Nanobody variants against thioredoxin

The target is thioredoxin from Saganbacteria: MGEKPETTESQPLAEYLNQGLPAIVKLGADWCPPCRQMKPILKELAKELKGKVIVLDLDIEKHRDLAEQYGISSIPTTLFYNSKGKLKKKVVGFIGKDQILNILKTP

The starting nanobody, numbered sequentially rather than by an antibody scheme, is: QVQLVESGGGLVQAGGSLRLSCAASGSTFNIEMRGWYRQAPGKQRELVAAIFSDGSIYYADSVKGRFTLSRDNAKNTVYLQMNSLKPEDTAVYYCNVGVLWRYWGQGTQVTVSS

Backbone model:
């Protein structure tokens, strides 16, 4: 399940969100410098949190509906979902590993 | 609601320079990211340059080294300095808030003659 944090290639986001786990979903683009800075952080977290938290790194151009749903105009933007698939928090801009872990600890 | 106004376009000879301005006005909106796009006749709109909240900047390969993006937060304005202009830079240039695909202004025409 959380073994590969990069993209939602053939699986809809909803299938990831209905697995009873919290999720981190970052919207970005490969041309975006702060998005590229986050990429290794998210890969590390996906490995560390395997089986505990779903980590997805999505291309915003391929997920315009998600961006519209949450009023996302800027990248990177990171969405935090609780274990019931409900959005808990939206953070705009670069966010580091410690900040992500702190948000995950908040109920 | 934020209003974006582009200005500074015109007709220049190849090798010339222009400075485009993108002034933002309106109440209460904090813009985290701004980008310049351009659309040439018969082509799709393309991203030229973007500045992010952390101050980092993206440039399309076709303009690297010739175009410089800067921001004046006090005036809520983003500038695109265009040097060494080529006929292929001819386009309407638009300012937008990064990846917003539906809030486009009138744009400013840049025409580079050979």
């Amino acid at each position: 399940m959380g073994e590969k944090p990069e993209t939602t290639e053939s699986q809809p986001l909803a299938e990831y969100l209905n697995q009873g786990l919290p999720a981190i979903v970052k919207l970005g683009a490969d041309w975006c410098p702060p998005c590229r800075q986050m990429k290794p952080i998210l890969k590390e977290l996906a490995k560390e949190l395997k089986g505990k938290v779903i980590v997805l790194d999505l291309d915003i151009e391929k997920h315009r509906d998600l961006a519209e749903q949450y009023g996302i105009s800027s990248i990177p933007t990171t969405l935090f979902y609780n274990s019931k698939g409900k959005l808990k928090k939206k953070v705009v801009g670069f966010i580091g590993k410690d900040q992500i872990l702190n948000i995950l600890k908040t109920p | 609601q934020v209003q974006l106004v582009e200005s500074g376009g015109g007709l220049v000879q190849a090798g010339g320079s222009l400075r485009l301005s993108c002034a933002a006005s309106g109440s209460t909106f904090n813009i985290e990211m701004r980008g310049w796009y351009r659309q040439a006749p018969g082509k799709q709109r393309e991203l030229v340059a973007a500045i992010f909240s952390d101050g980092s900047i993206y440039y399309a390969d076709s303009v690297k080294g010739r175009f410089t993006l800067s921001r004046d937060n006090a005036k809520n304005t983003v500038y695109l300095q265009m040097n060494s202009l080529k006929p292929e830079d001819t386009a309407v240039y638009y300012c937008n808030v990064g990846v917003l695909w539906r809030y486009w202004g009138q744009g400013t025409q840049v025409t580079v003659s050979s």

All structures and binding outcomes here come from computation, not experiment.

1. Problem: Binder Gly98, in CDR3, only grazes target Ser73. What does G98D do? Solution: The replacement is computed to be favorable, and this variant becomes the parent. Asp98 packs against Ser73, binder Leu100 gains contacts with target Glu61 and Arg64, and binder Arg102 hydrogen-bonds to the backbone of target Ile72. Replacing flexible glycine may help settle the loop.

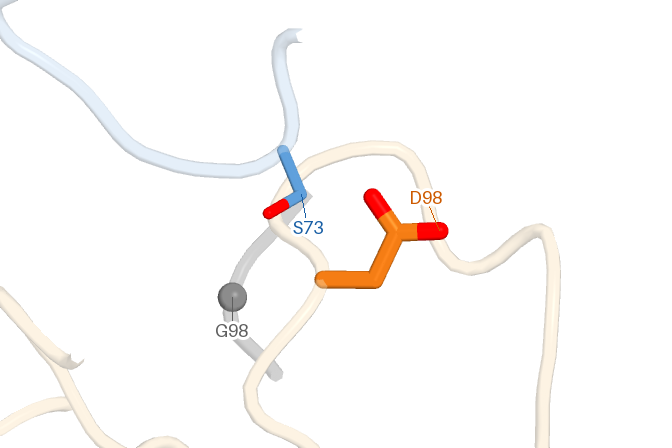
G98D beside target Ser73, with the old residue gray, the new side chain orange and the target blue. These views use one predicted model apiece and draw its polar contacts as dashes; only those that persist from model to model count as bonds in the text.

2. Problem: Binder Val99, in CDR3, packs against target Trp31, Ile60 and Ile75 and shares a backbone hydrogen bond with Ser73. How does V99L fare? Solution: It is predicted to be strongly damaging, with no reliable binding pose. Leucine is also hydrophobic, but its longer shape may not fit as this parent sits.

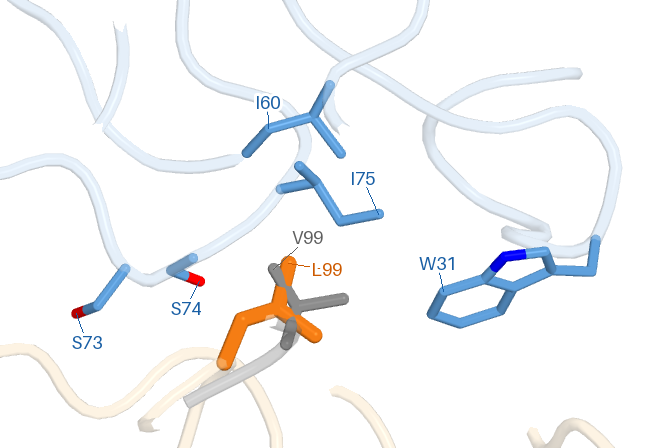
V99L among target Trp31, Ile60, Ser73, Ser74 and Ile75.

3. Problem: In CDR2, binder Phe52 covers target Trp31, Cys32, Pro33 and Pro34, while binder Asp54 skims Pro34 and Gln37. Binder Val99 retains its contacts, and its neighbor Leu100 meets target Ile60, Glu61 and Arg64. What follows from F52W, D54Y, V99I and L100G together? Solution: This is a far poorer predicted binder, lacking a dependable pose. Three side chains grow and one disappears, so no single cause can be assigned.

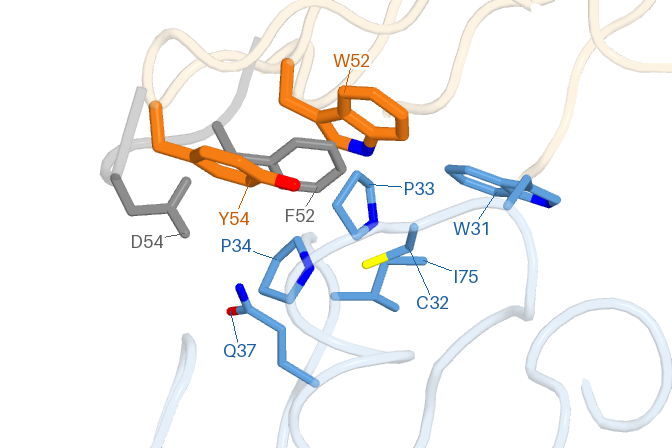
F52W and D54Y near target Trp31, Cys32, Pro33, Pro34 and Gln37.

4. Problem: Binder Tyr58, in CDR2, rests against target Trp31. What is the effect of Y58R? Solution: The calculation strongly disfavors it and finds no convincing pose. A flexible, charged arginine probably cannot supply the ring surface that tyrosine offers the tryptophan.

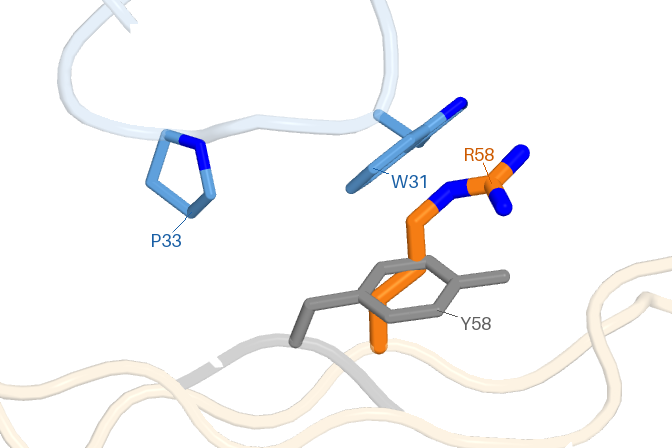
Y58R with target Trp31 and Pro33.

5. Problem: Binder Asp98 leans on target Ser73. What happens with D98E, which keeps the charge and adds one methylene group? Solution: It is expected to hurt badly, and the pose becomes uncertain. Negative charge alone evidently does not suffice, but the contacts do not explain so large a loss.

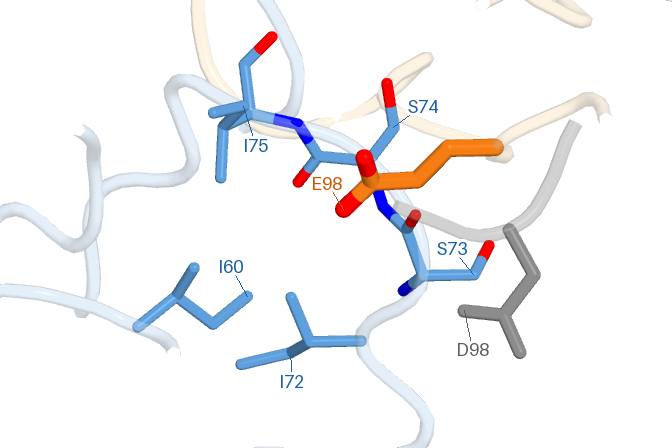
D98E laid onto the parent's pose, near target Ile72, Ser73, Ser74 and Ile75.

6. Problem: In CDR1, binder Glu32 touches target Gly93 and binder Arg34 has no steady partner. Binder Ile57, in CDR2, brushes target Pro33, and binder Val99 sits against target Trp31, Ile60, Ser73 and Ile75. How do E32N, R34M, I57Q and V99L fare together? Solution: The variant is a better predicted binder and becomes the parent. Asn32 hydrogen-bonds to target Ser74 and the Ile75 backbone and packs on Val92, while Met34 and Gln57 add no contacts. Leu99 keeps the backbone bond to Ser73, lies along Ser73 to Ile75, and bonds through its backbone to target Arg64. Binder Leu100 shifts toward target Ala67, Glu68 and Ile72. Since V99L alone is predicted to be damaging, its companions seem to accommodate it, though none can be credited separately.

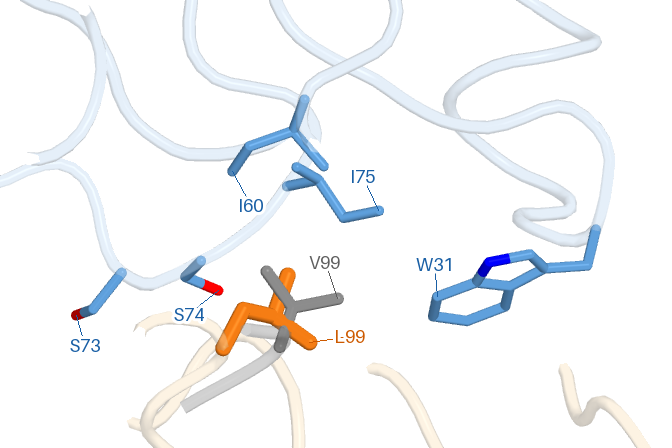
V99L, one of this variant's replacements, with target Trp31, Ile60 and Ser73 to Ile75.

7. Problem: Binder Ile31, in CDR1, has no lasting contact with the target. What does I31V change? Solution: It is predicted to be tolerated, without gain, so the parent stays. Val31 also makes no steady contact, which likely explains the indifference, although binder Leu100 loses its touch on target Ser73.

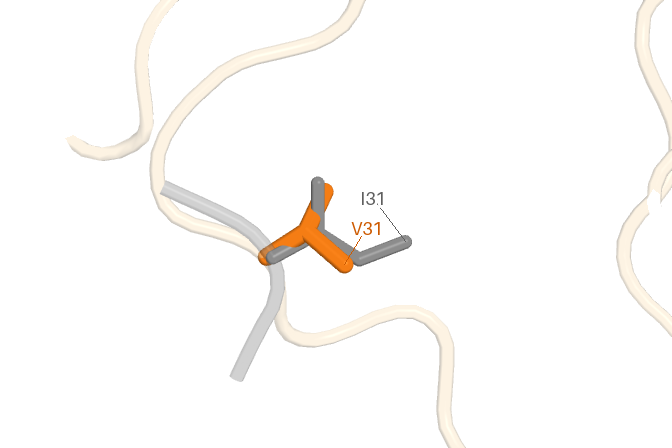
I31V, with no target residue close enough to be drawn.

8. Problem: Binder Leu99 lies along target Ser73 to Ile75, its backbone bonded to Ser73 and Arg64. How does L99M compare? Solution: The calculation rates it about level with the parent, which is retained. Met99 preserves the packing and the Ser73 bond, although both it and binder Leu100 lack the bonds to Arg64. A flexible hydrophobic chain of similar size apparently serves as well.

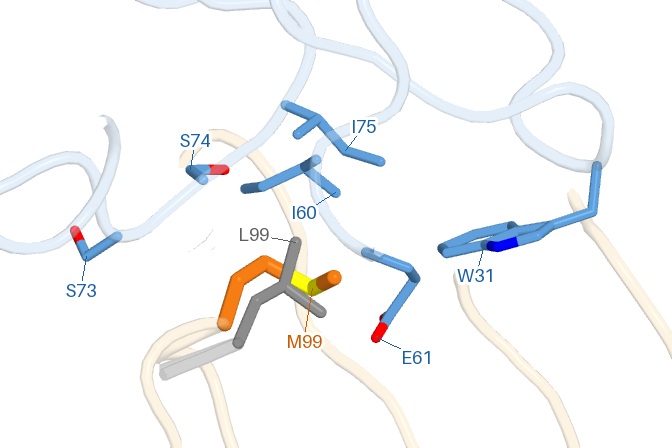
L99M near target Trp31, Ile60 and Ser73 to Ile75.

9. Problem: Binder Phe52 spans target Trp31 through Pro34. What comes of F52R? Solution: It is computed to be highly unfavorable, leaving no trustworthy pose. This largely nonpolar patch probably suits a flat hydrophobic ring and offers little to a buried charge.

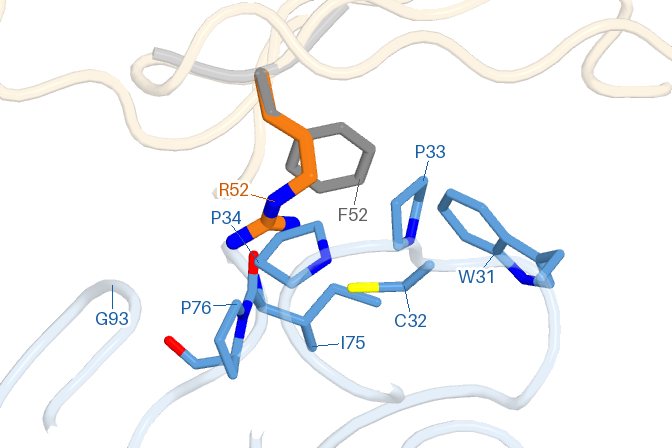
F52R laid onto the parent's pose, beside target Trp31, Cys32, Pro33 and Pro34.

10. Problem: Binder Phe52 meets that same patch with an unsubstituted ring. What if F52Y adds a hydroxyl? Solution: This too is predicted to be severely damaging, and no firm pose emerges. Being aromatic is not enough: the hydroxyl may lack either room or a hydrogen-bond partner.

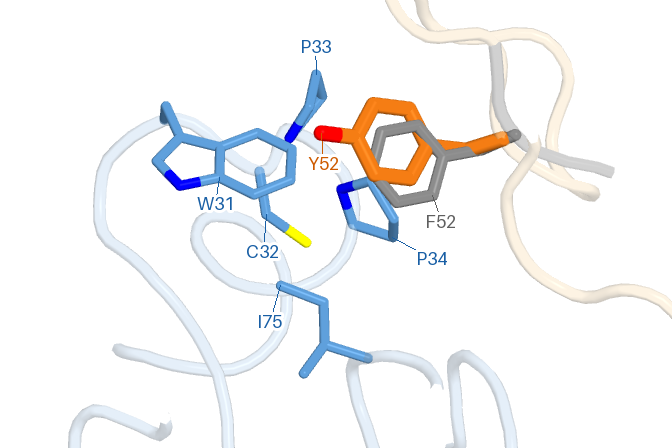
F52Y laid onto the parent's pose, with target Trp31 to Pro34 and Ile75.

11. Problem: Binder Phe52 covers target Trp31 to Pro34, and binder Ser56, in CDR2, touches Pro33. Binder Leu99 and Leu100 together reach target Arg64, Ala67, Glu68 and Ile72 to Ile75. What do F52W, S56W, L99R and L100R do? Solution: The set is strongly disfavored by the calculation, which cannot place the binder reliably. Added bulk and two charges at greasy contacts are plausible causes, but their effects cannot be separated.

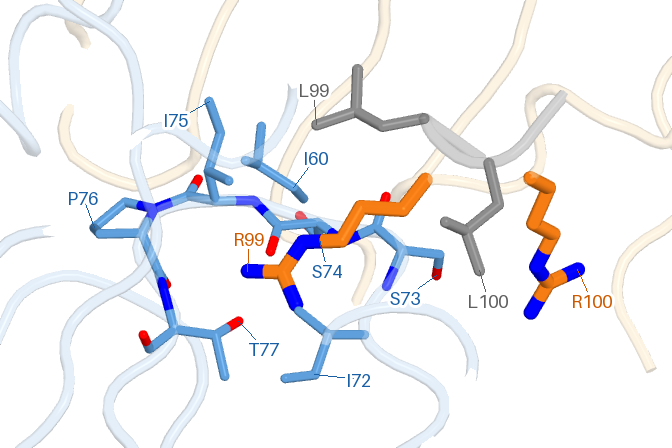
L99R and L100R laid onto the parent's pose, near target Ile60 and Ile72 to Thr77.

12. Problem: Binder Ser56 sits against target Pro33. How does the longer side chain of S56K fare? Solution: It gives a much poorer predicted binder. Lys56 packs on Pro33 and Pro34 and hydrogen-bonds to target Gln37, but binder Leu99 loses its bond to target Arg64 and binder Leu100 leaves target Ala67 and Ile72. The local gain may come at the cost of seating CDR3.

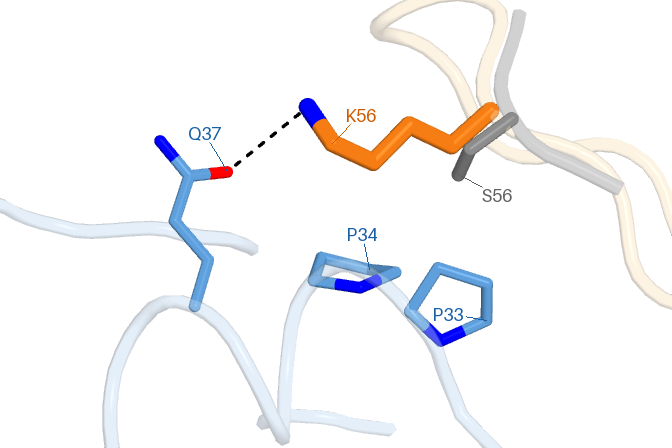
S56K beside target Pro33, Pro34 and Gln37.

13. Problem: Binder Asn32 hydrogen-bonds to target Ser74 and the Ile75 backbone and touches Val92. What results from N32L? Solution: The replacement is expected to hurt greatly, with no credible pose. Leucine is similar in size but cannot form those side-chain bonds, suggesting that the amide matters.

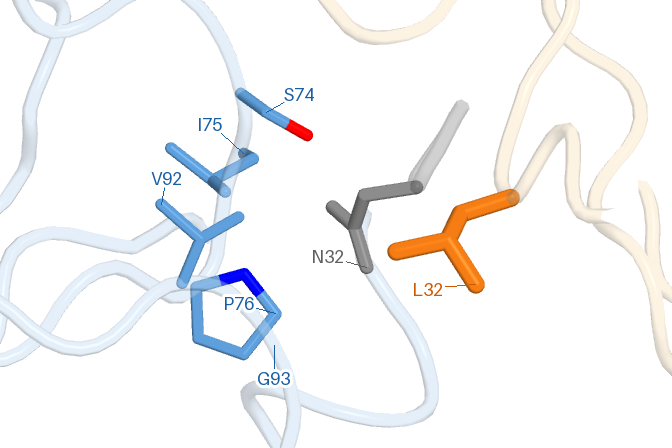
N32L near target Ser74, Ile75, Pro76, Val92 and Gly93.

14. Problem: Binder Leu99 packs along target Ser73 to Ile75 and bonds to Ser73 and Arg64. What does a ring do here, in L99F? Solution: It is computed to be very unfavorable. Phe99 keeps the Ser73 bond but packs on target Trp31 and Ile60 instead. Binder Tyr58 and Asp98 gain contacts, while binder Leu100 loses target Glu68, and both bonds to Arg64 disappear. The rigid ring may be too bulky for the loop to sit well.

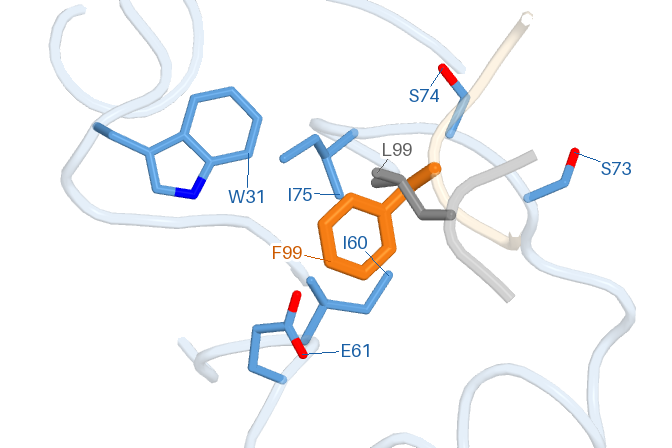
L99F among target Trp31, Ile60, Glu61 and Ser73 to Ile75.

15. Problem: Binder Ala50 (CDR2) and Val97 (CDR3) lightly touch target Trp31 and Ser73, respectively. Binder Phe52 covers target Trp31 to Pro34, and binder Leu100 meets target Arg64, Ala67, Glu68, Ile72 and Ser73. What of A50S, F52R, V97A and L100G together? Solution: The variant is predicted to bind far more poorly and has no settled pose. F52R alone does as much, so this says little about the other three.

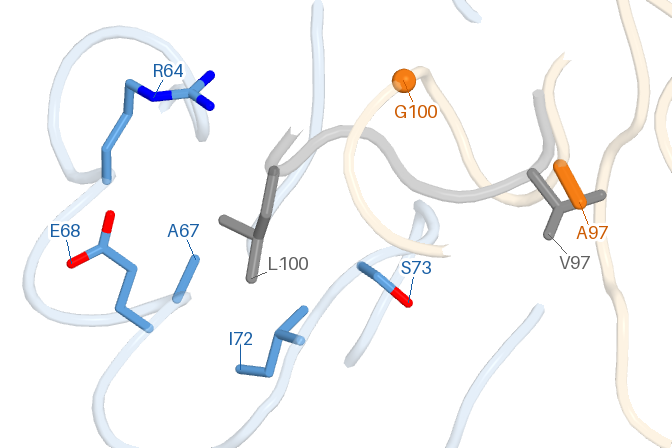
L100G and V97A laid onto the parent's pose, with target Arg64, Ala67, Glu68, Ile72 and Ser73.

16. Problem: Binder Trp101, in CDR3, makes only glancing contact with target Arg64. What does W101S do? Solution: It is predicted to be advantageous, and this variant becomes the parent. Ser101 has no steady target contact, but binder Arg102 forms a salt bridge with target Glu68, and binder Leu99 and Leu100 reach target Trp31 and Ile60, respectively. Some contacts go, including those of binder Met33 with Trp31 and Leu99 with Arg64. Removing a large, little-used ring may let the loop settle better.

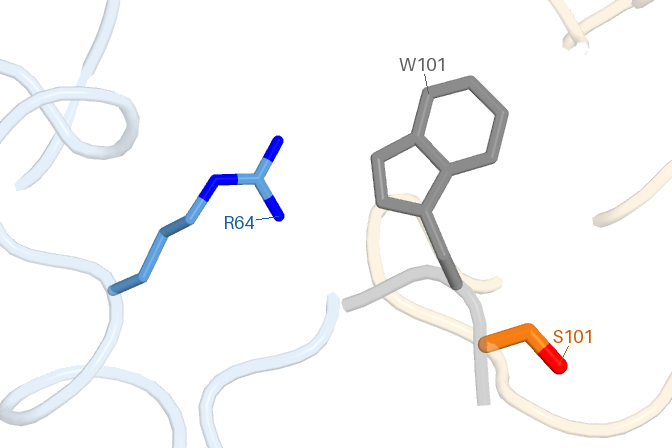
W101S beside target Arg64.

17. Problem: Binder Asp98 still packs on target Ser73. What happens when D98R reverses its charge? Solution: The change is computed to be neutral, and the parent is kept. Arg98 also packs on Ser73, so a negative charge seems unnecessary. Why arginine is tolerated here, when glutamate is not in an earlier parent, remains unexplained.

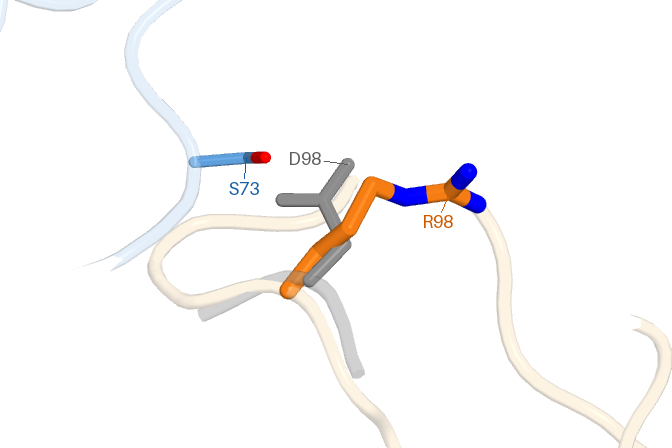
D98R beside target Ser73.

18. Problem: Binder Arg102, in CDR3, forms a salt bridge with target Glu68. How does R102E fare? Solution: It is predicted to be tolerated, with no improvement, so it is not carried forward. Glu102 puts a like charge near Glu68, which suggests that the bridge contributes little, perhaps because water screens it.

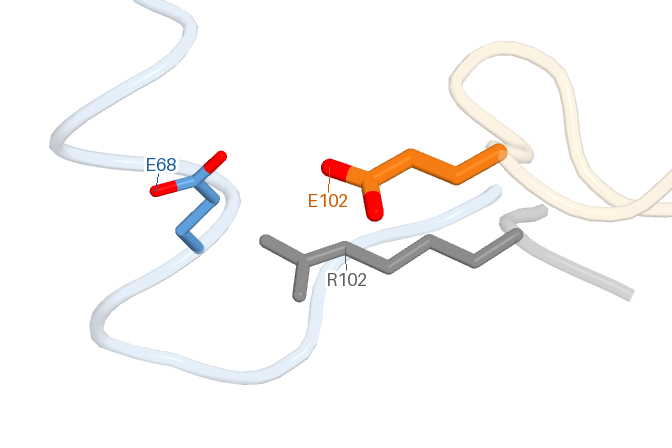
R102E beside target Glu68.

The best design is variant 16, carrying E32N, R34M, I57Q, G98D, V99L and W101S. It is a far better predicted binder than the start, with a confidently modelled interface.

Its sequence is: QVQLVESGGGLVQAGGSLRLSCAASGSTFNINMMGWYRQAPGKQRELVAAIFSDGSQYYADSVKGRFTLSRDNAKNTVYLQMNSLKPEDTAVYYCNVDLLSRYWGQGTQVTVSS

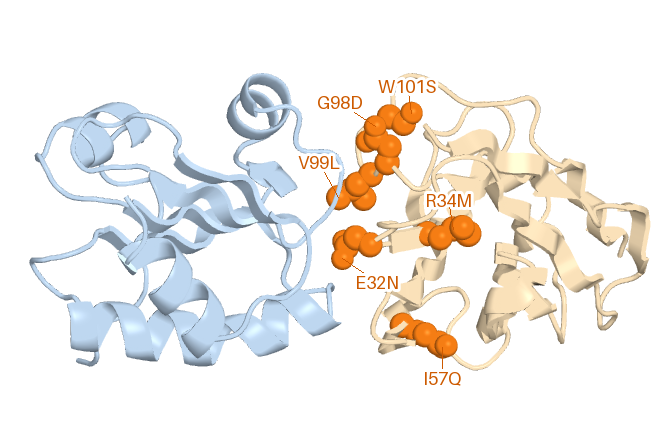
The final complex, with the target pale blue, the binder pale orange and side chains that differ from the start as orange spheres.

The predictions favor a binder that covers the target's Trp31 to Pro34 patch with Phe52, flanks Trp31 with Tyr58 and framework Leu47, and keeps a small residue at 56 against Pro33. They favor a polar amide at binder position 32, bonding to target Ser74 and Ile75. Binder position 99 suits an aliphatic side chain near target Ile75, with its backbone bonded to Ser73. Leucine and methionine both serve there, although leucine depends on replacements elsewhere. Binder Leu100 rests on target Ile60 and Arg64 but is never tested alone, and serine is preferred to tryptophan at 101.

Charge appears negotiable at binder positions 98 and 102, though Glu98 is disfavored in the one parent tested. The calculations argue against arginine or tyrosine at 52, arginine at 58, lysine at 56, leucine at 32 and phenylalanine at 99.